# Nanobody variants against a Victivallis Hpt domain-containing protein

Target, an Hpt domain-containing protein from Victivallis: MKEMIVAYIRDNMGLDEEFAGELIDDYRSTITEYIGKAHAAIEASDAAEMRRIGHTIKGFSANIGAEPVRVLGLKLQEAGEAGDVAAGSGLVEEIEGAISAL

Starting nanobody, numbered sequentially like the target: QVQLVETGGGLVQPGGSLRLSCAASGFDISENIMGWARQVPGKGLEWVSYIFISGLIYYQDSVKGRFTISRDNAKSTVYLQMNSLKPEDTAVYYCATWSDDEDDGGPYESWGQGTQVTVSS

A model of the two together, with the target as the first chain:
Amino acid sequence: MKEMIVAYIRDNMGLDEEFAGELIDDYRSTITEYIGKAHAAIEASDAAEMRRIGHTIKGFSANIGAEPVRVLGLKLQEAGEAGDVAAGSGLVEEIEGAISAL
Amino acid sequence: QVQLVETGGGLVQPGGSLRLSCAASGFDISENIMGWARQVPGKGLEWVSYIFISGLIYYQDSVKGRFTISRDNAKSTVYLQMNSLKPEDTAVYYCATWSDDEDDGGPYESWGQGTQVTVSS
Repeated sequence: MKEMIVAYIRDNMGLDEEFAGELIDDYRSTITEYIGKAHAAIEASDAAEMRRIGHTIKGFSANIGAEPVRVLGLKLQEAGEAGDVAAGSGLVEEIEGAISAL
Repeated sequence: QVQLVETGGGLVQPGGSLRLSCAASGFDISENIMGWARQVPGKGLEWVSYIFISGLIYYQDSVKGRFTISRDNAKSTVYLQMNSLKPEDTAVYYCATWSDDEDDGGPYESWGQGTQVTVSS
């Protein structure tokens, strides 16, 4: 995933390789923060907040070419739209696993 | 409904300054990547600057030290302060974000209608 993100950042955002590393570190930190927010939303049965978090994860991931996380963020957003808070925990675990490999 | 409205463009002499504003509505700018792009005549579209969710900022090399991106989350507004303007900065400037929930196919880039900046003696 990391090599795909670096290539996307270079080719689509016009960013140099040094900044690409800084952006990936920032992305990992930001998504980790949103994972914590997602856990809190799920514990509170807050489907609207879960949807909002999924949308943010999807959007940031799309912007930097993190396609596996974008798909998971979309699924989390869709689960929130459906009021299916129970599906959220598994999706958040998959997101955490995906970004831990960065 | 996501809306982005750019203002502050105009005609300025080389070495001059302009401040562009992007008024955003329908979404939270603090939770989204915001950016400025420009359409340079004959060169297509290019990204100028990004401000990321954490506040991390990127500038393209040609504008570093001359342009400053900032945001005011309370006013839902993103700014581009442009100093030491050059003729090659002449372009239509667009504010952009990823903030569209209407499709399952992924995030849409949302763009304003643009504001013209012309740097000419």

All structures and binding outcomes here are computed predictions, not measurements.

## Glu31Ile/Phe52Tyr

With Glu31Ile/Phe52Tyr introduced, predicted affinity falls sharply, and no reliable complex emerges. In the starting binder, CDR1 Glu31 forms a salt bridge with target Arg52, while CDR2 Phe52 rests against target Met13, Phe19, Leu23 and Phe60. Isoleucine removes the charge, and tyrosine adds a hydroxyl in greasy surroundings; either could be costly. The starting design remains the parent sequence.

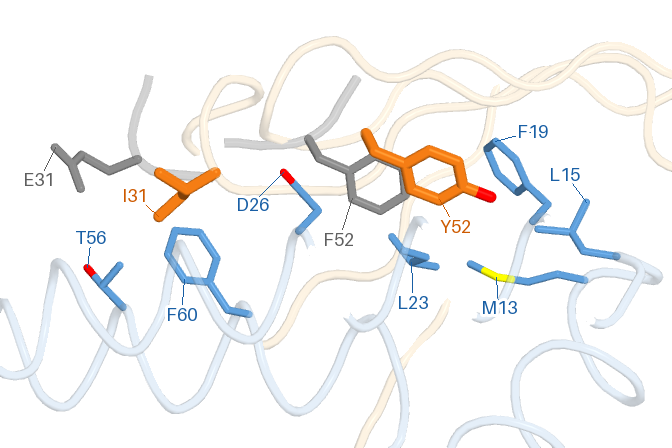
Phe52Tyr/Glu31Ile near target Met13, Phe19, Leu23, Thr56 and Phe60, with old side chains gray, new ones orange and target residues blue. The close-ups each come from a single predicted structure, whose polar contacts are dashed; the description keeps to bonds found in a majority of the models.

## Ile57Leu/Tyr58Trp

Ile57Leu/Tyr58Trp may make the binder more potent, according to the model, and becomes the parent sequence. CDR2 position 57 only grazes target Phe19 with either side chain. Trp58 lies against target Leu15 and Phe19 as tyrosine did, and its broader ring may cover them better. The pose also shifts, with binder Phe52 leaving target Phe60, so the cause is uncertain.

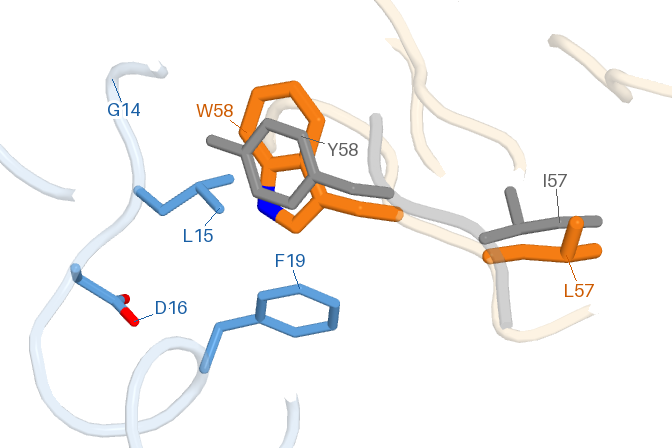
Tyr58Trp/Ile57Leu beside target Leu15 and Phe19.

## Leu56Lys/Leu57Ile/Trp58Tyr/Glu109Gln

Relative to the parent sequence, Leu56Lys/Leu57Ile/Trp58Tyr/Glu109Gln probably binds much worse in the model and is dropped. CDR2 Lys56 gains a salt bridge to target Glu22 but gives up leucine's contact with Leu23. Positions 57 and 58 revert, undoing the previous edits, and CDR3 position 109 still has no stable partner. Binder Glu31 and Ile53 also lose their respective contacts with target Thr56 and Thr30.

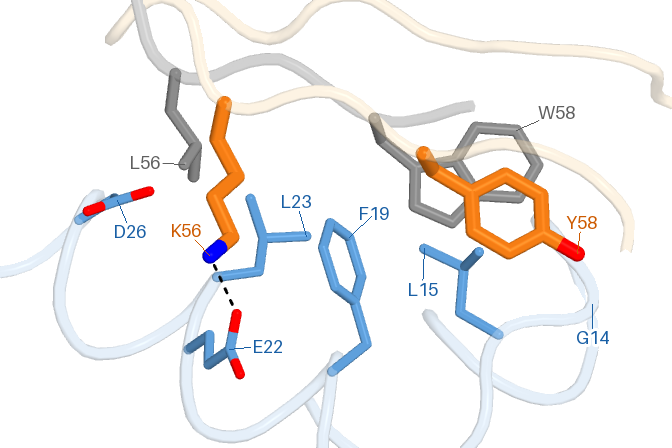
Leu56Lys/Trp58Tyr near target Leu15, Phe19, Glu22 and Leu23.

## Ile33Thr/Leu56Arg/Trp98Phe/Glu109Gln

With Ile33Thr/Leu56Arg/Trp98Phe/Glu109Gln introduced, computed affinity rises, giving a new parent sequence. Arg56 forms salt bridges with target Glu22 and Asp26, an acidic stretch of helix where leucine could only pack. CDR1 Thr33 trades packing on target Phe60 and Asn63 for hydrogen bonds to Asn63. CDR3 Phe98 lies against target Asn12 and Met13 and bonds through its backbone to Asn63, previously tryptophan's partner. Gln109 just brushes target Asn12.

Better polar pairing plausibly outweighs the loss of binder Glu31's salt bridge, though no edit can be credited alone.

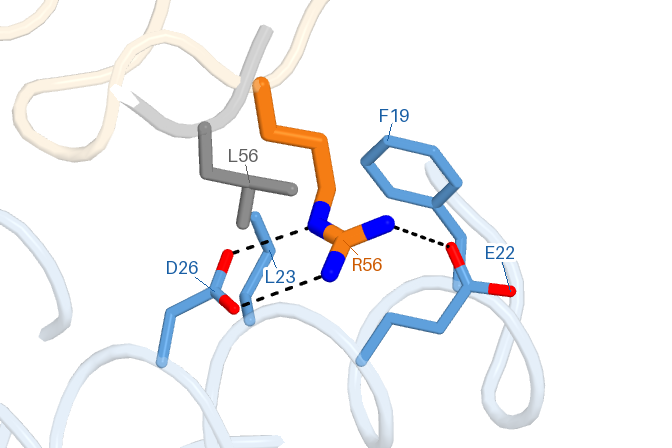
Leu56Arg beside target Phe19, Glu22, Leu23 and Asp26.

## Phe52Leu/Leu57Phe

Phe52Leu/Leu57Phe is predicted to leave the binder far less potent, without a dependable pose, and is discarded. The parent's Phe52 nestles among target Met13, Leu15, Phe19 and Leu23. Leucine is hydrophobic too but may fill that space poorly, while a ring at the peripheral position 57 could disturb the loop.

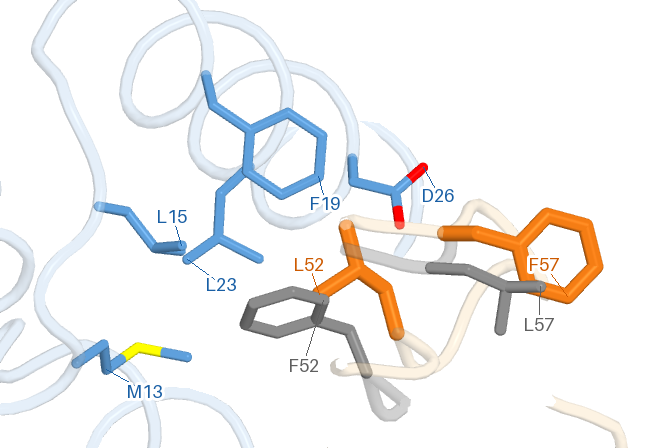
Phe52Leu/Leu57Phe near target Met13, Leu15, Phe19 and Leu23.

## Glu31Lys/Tyr50Arg

Against the parent sequence, Glu31Lys/Tyr50Arg is expected to bind much worse and is not kept. No trustworthy pose is found. The parent's Glu31 touches target Phe60, and its CDR2 Tyr50 covers target Met13 and Leu15 while hydrogen bonding to the Met13 backbone. Both edits bring positive charge to nonpolar surfaces, which may explain the loss.

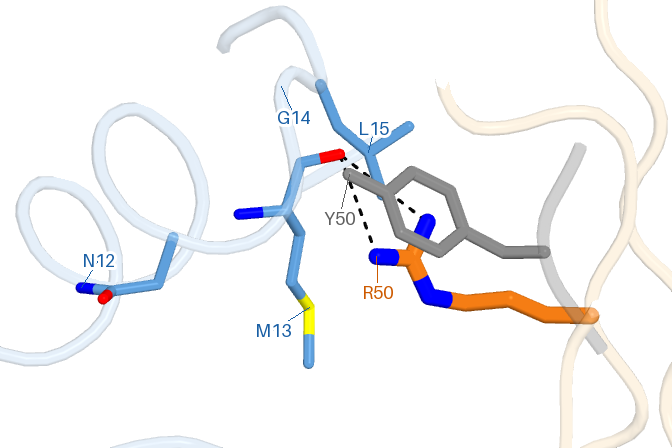
Tyr50Arg beside target Met13, Gly14 and Leu15.

## Arg56Lys/Asp100Glu

With Arg56Lys/Asp100Glu, modelled affinity falls, so the parent sequence stays. Lys56 keeps the salt bridge to target Glu22 but not the one to Asp26, suggesting that arginine's broad guanidinium group spans these acids better. In CDR3, Glu100 retains aspartate's contact with target Ala62 and adds packing on target Lys58.

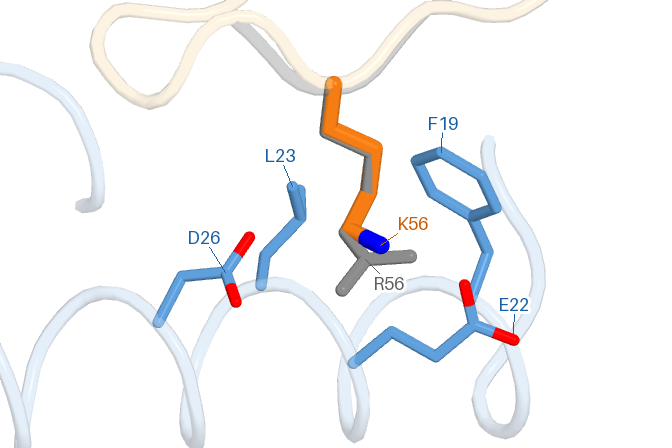
Arg56Lys beside target Glu22 and Asp26.

## Arg56Asp/Glu102Tyr

Arg56Asp/Glu102Tyr may render the binder far less potent in the prediction, which finds no convincing complex, and is set aside. Aspartate would face target Glu22 and Asp26 with like charge, turning attraction into repulsion. This seems the likelier cause, since CDR3 Glu102 only skims target Lys58 in the parent.

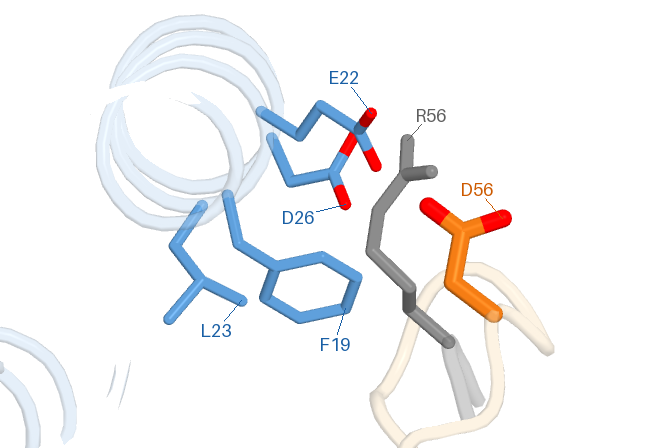
Arg56Asp near target Glu22 and Asp26.

## Phe52Lys/Gln109His

Relative to the parent sequence, Phe52Lys/Gln109His likely binds far worse, by prediction, and is dropped. Its placement is unresolved. Lysine would put a charge among the hydrophobic target side chains around binder Phe52, an expensive place to shed water. Gln109 has only a glancing contact with target Asn12 to lose.

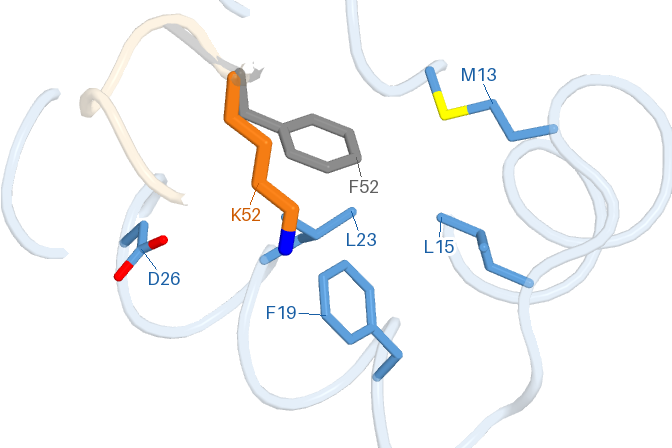
Phe52Lys, overlaid on the parent's pose, among target Met13, Leu15, Phe19 and Leu23.

## Phe52Thr/Phe98Ile

With Phe52Thr/Phe98Ile introduced, predicted affinity drops steeply and no reliable pose remains, so the parent sequence stands. Both original rings touch target Met13, with Phe52 also reaching target Phe19 and Leu23. Smaller, branched side chains probably leave this surface poorly covered.

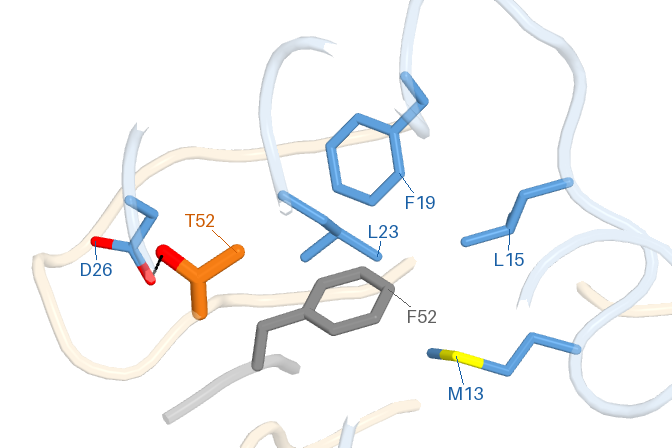
Phe52Thr near target Met13, Phe19 and Leu23.

## Glu31Ala/Tyr50Asn/Ile53Thr/Arg56Tyr

Glu31Ala/Tyr50Asn/Ile53Thr/Arg56Tyr is expected to make the binder much less potent and is discarded, again without a credible pose. Ala31 and Thr53 shorten side chains that touch target Phe60, Asn50 removes the ring over target Met13 and Leu15, and Tyr56 cannot form salt bridges with target Glu22 and Asp26. These possible costs cannot be separated.

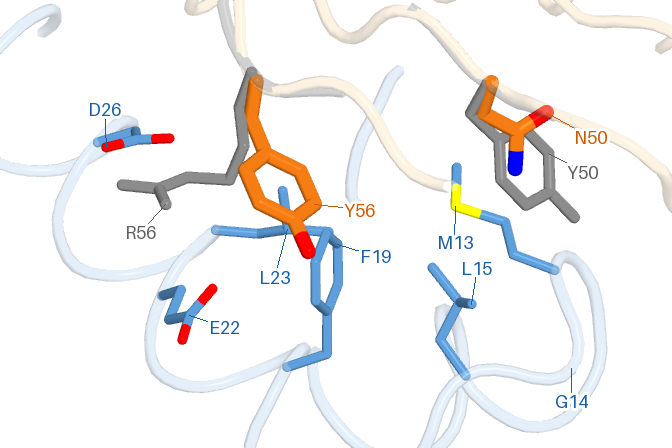
Arg56Tyr/Tyr50Asn, overlaid on the parent's pose, near target Met13, Leu15, Glu22 and Asp26.

## Phe52His/Arg56Lys

Compared with the parent sequence, Phe52His/Arg56Lys probably binds much worse in the model, cannot be placed with confidence and is not kept. Lys56 appeared earlier in a variant with a milder decline, which casts suspicion on His52. Its smaller, more polar ring may suit target Met13, Phe19 and Leu23 poorly.

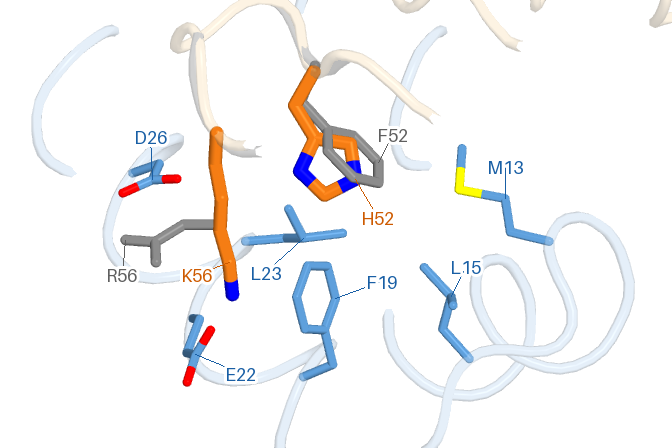
Phe52His/Arg56Lys, overlaid on the parent's pose, near target Met13, Phe19, Glu22 and Asp26.

## Phe52Ile/Ile53Thr/Ser54Ala/Glu102Lys

With Phe52Ile/Ile53Thr/Ser54Ala/Glu102Lys, computed affinity falls a long way, and the parent sequence is retained. In CDR2, Ile52 loses target Leu15, Thr53 loses target Asn63, and Ala54 lacks the hydroxyl that bonded to target Asp26. Lys102 gains a salt bridge with target Glu67 but sits near the like-charged Arg70. That bridge and a regained hydrogen bond from binder Glu31 to target Thr56 apparently cannot compensate.

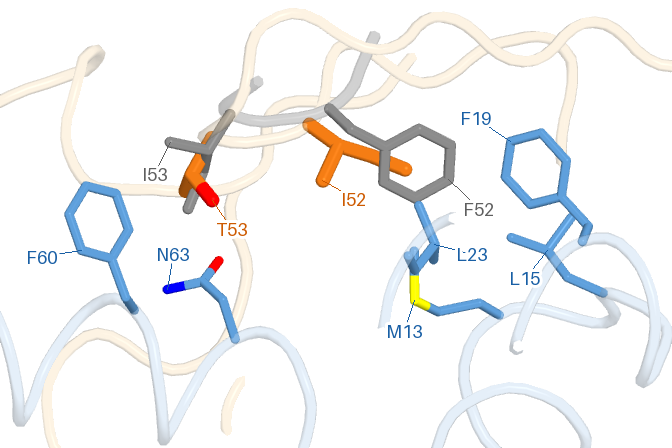
Phe52Ile/Ile53Thr near target Leu15, Phe19, Phe60 and Asn63.

## Ile53Leu/Asp100Phe

Ile53Leu/Asp100Phe may render the binder less potent, the model suggests, and is dropped. Leu53 keeps isoleucine's contacts with target Phe60 and Asn63. Phe100 still touches target Ala62 and adds packing on Arg70, but binder Phe98 loses its backbone hydrogen bond to target Asn63. The bulky ring may be displacing CDR3.

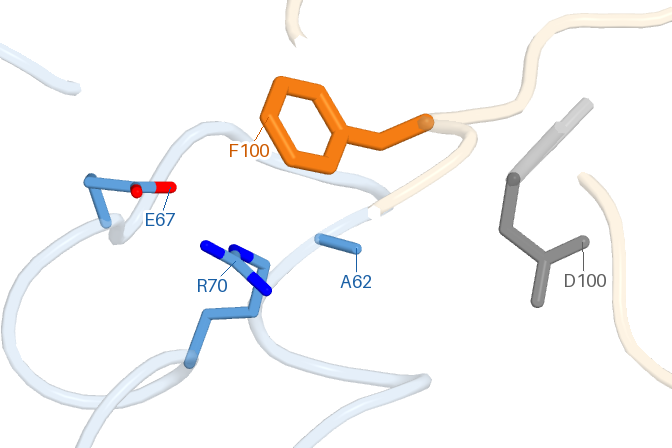
Asp100Phe, with the old binder overlaid on the new pose, near target Ala62, Glu67 and Arg70.

## Ile53Pro/Tyr108Ile

Relative to the parent sequence, Ile53Pro/Tyr108Ile is predicted to bind better and replaces it. Pro53 stays on target Phe60 but leaves Asn63, and binder Phe52 loses target Leu15. CDR3 position 108 has no lasting target contact before or after. These contacts do not explain the gain; proline may stiffen CDR2, or Ile108 may alter how CDR3 sits.

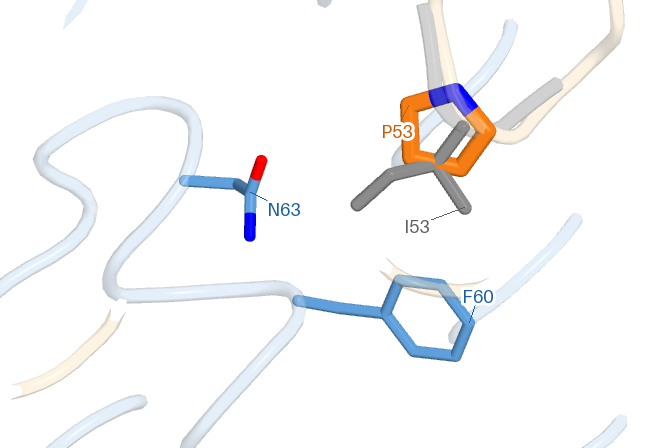
Ile53Pro beside target Phe60 and Asn63.

## Tyr50Pro/Asp100His/Gly106Arg/Gln109Lys

With Tyr50Pro/Asp100His/Gly106Arg/Gln109Lys introduced, predicted affinity falls heavily, and the variant is discarded. Pro50 abandons tyrosine's contacts with target Met13 and Leu15. His100 loses the salt bridges that Asp100 makes with target Lys58 and Arg70 in the current parent. Arg106 finds no stable partner where glycine grazed target Arg70. Lys109 gains a hydrogen bond to the target Asn12 backbone, but binder Asn32 and Phe98 lose theirs to target Asn63.

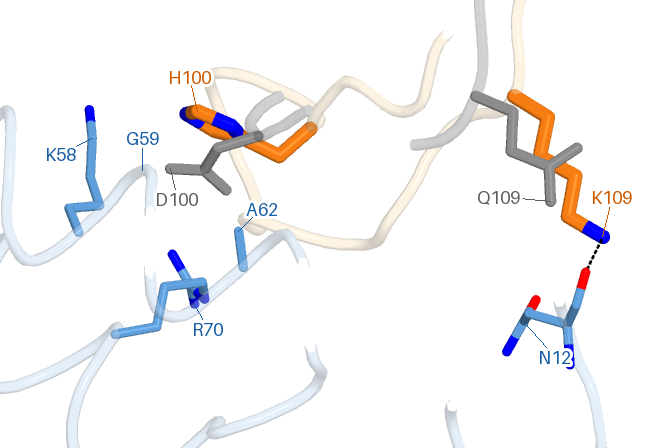
Asp100His/Gln109Lys near target Asn12, Lys58, Ala62 and Arg70.

## Ile33Thr/Ile53Pro/Leu56Arg/Ile57Leu/Tyr58Trp/Trp98Phe/Tyr108Ile/Glu109Gln

These retained edits make up the best design, which has a confidently modelled interface and is predicted to bind far better than the start.

Final sequence: QVQLVETGGGLVQPGGSLRLSCAASGFDISENTMGWARQVPGKGLEWVSYIFPSGRLWYQDSVKGRFTISRDNAKSTVYLQMNSLKPEDTAVYYCATFSDDEDDGGPIQSWGQGTQVTVSS

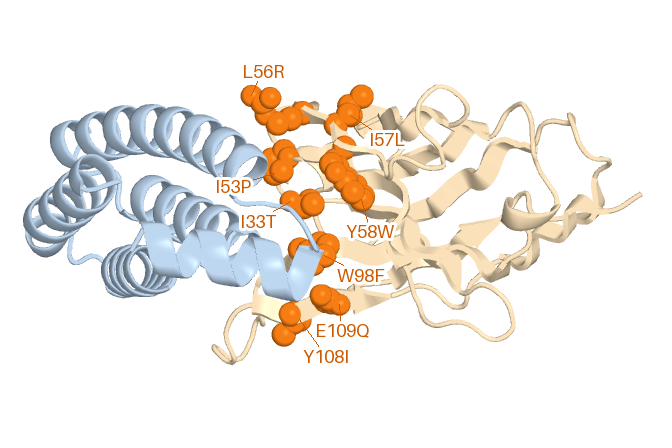
The final complex, with the target pale blue, the binder pale orange and side chains changed from the start as orange spheres.

## What the target wants from a binder

The predictions favor aromatic cover over the target's Met13, Leu15, Phe19 and Leu23 patch, supplied by binder Tyr50, Phe52, Trp58 and Phe98. Every variant replacing Tyr50 or Phe52 fares much worse, although each carries other edits too.

Around this core, they favor matched polar groups. Binder Arg56 pairs with target Glu22 and Asp26, Ser54 bonds to target Asp26, and Asp100 pairs with target Lys58 and Arg70. Binder Asn32, Thr33 and the Phe98 backbone hydrogen bond to target Asn63, while a compact proline at position 53 rests on target Phe60.

The computed outcomes argue against smaller or more polar side chains at binder position 52, losing the ring at 50, an acid or even lysine in place of Arg56, and bulky uncharged replacements for Asp100.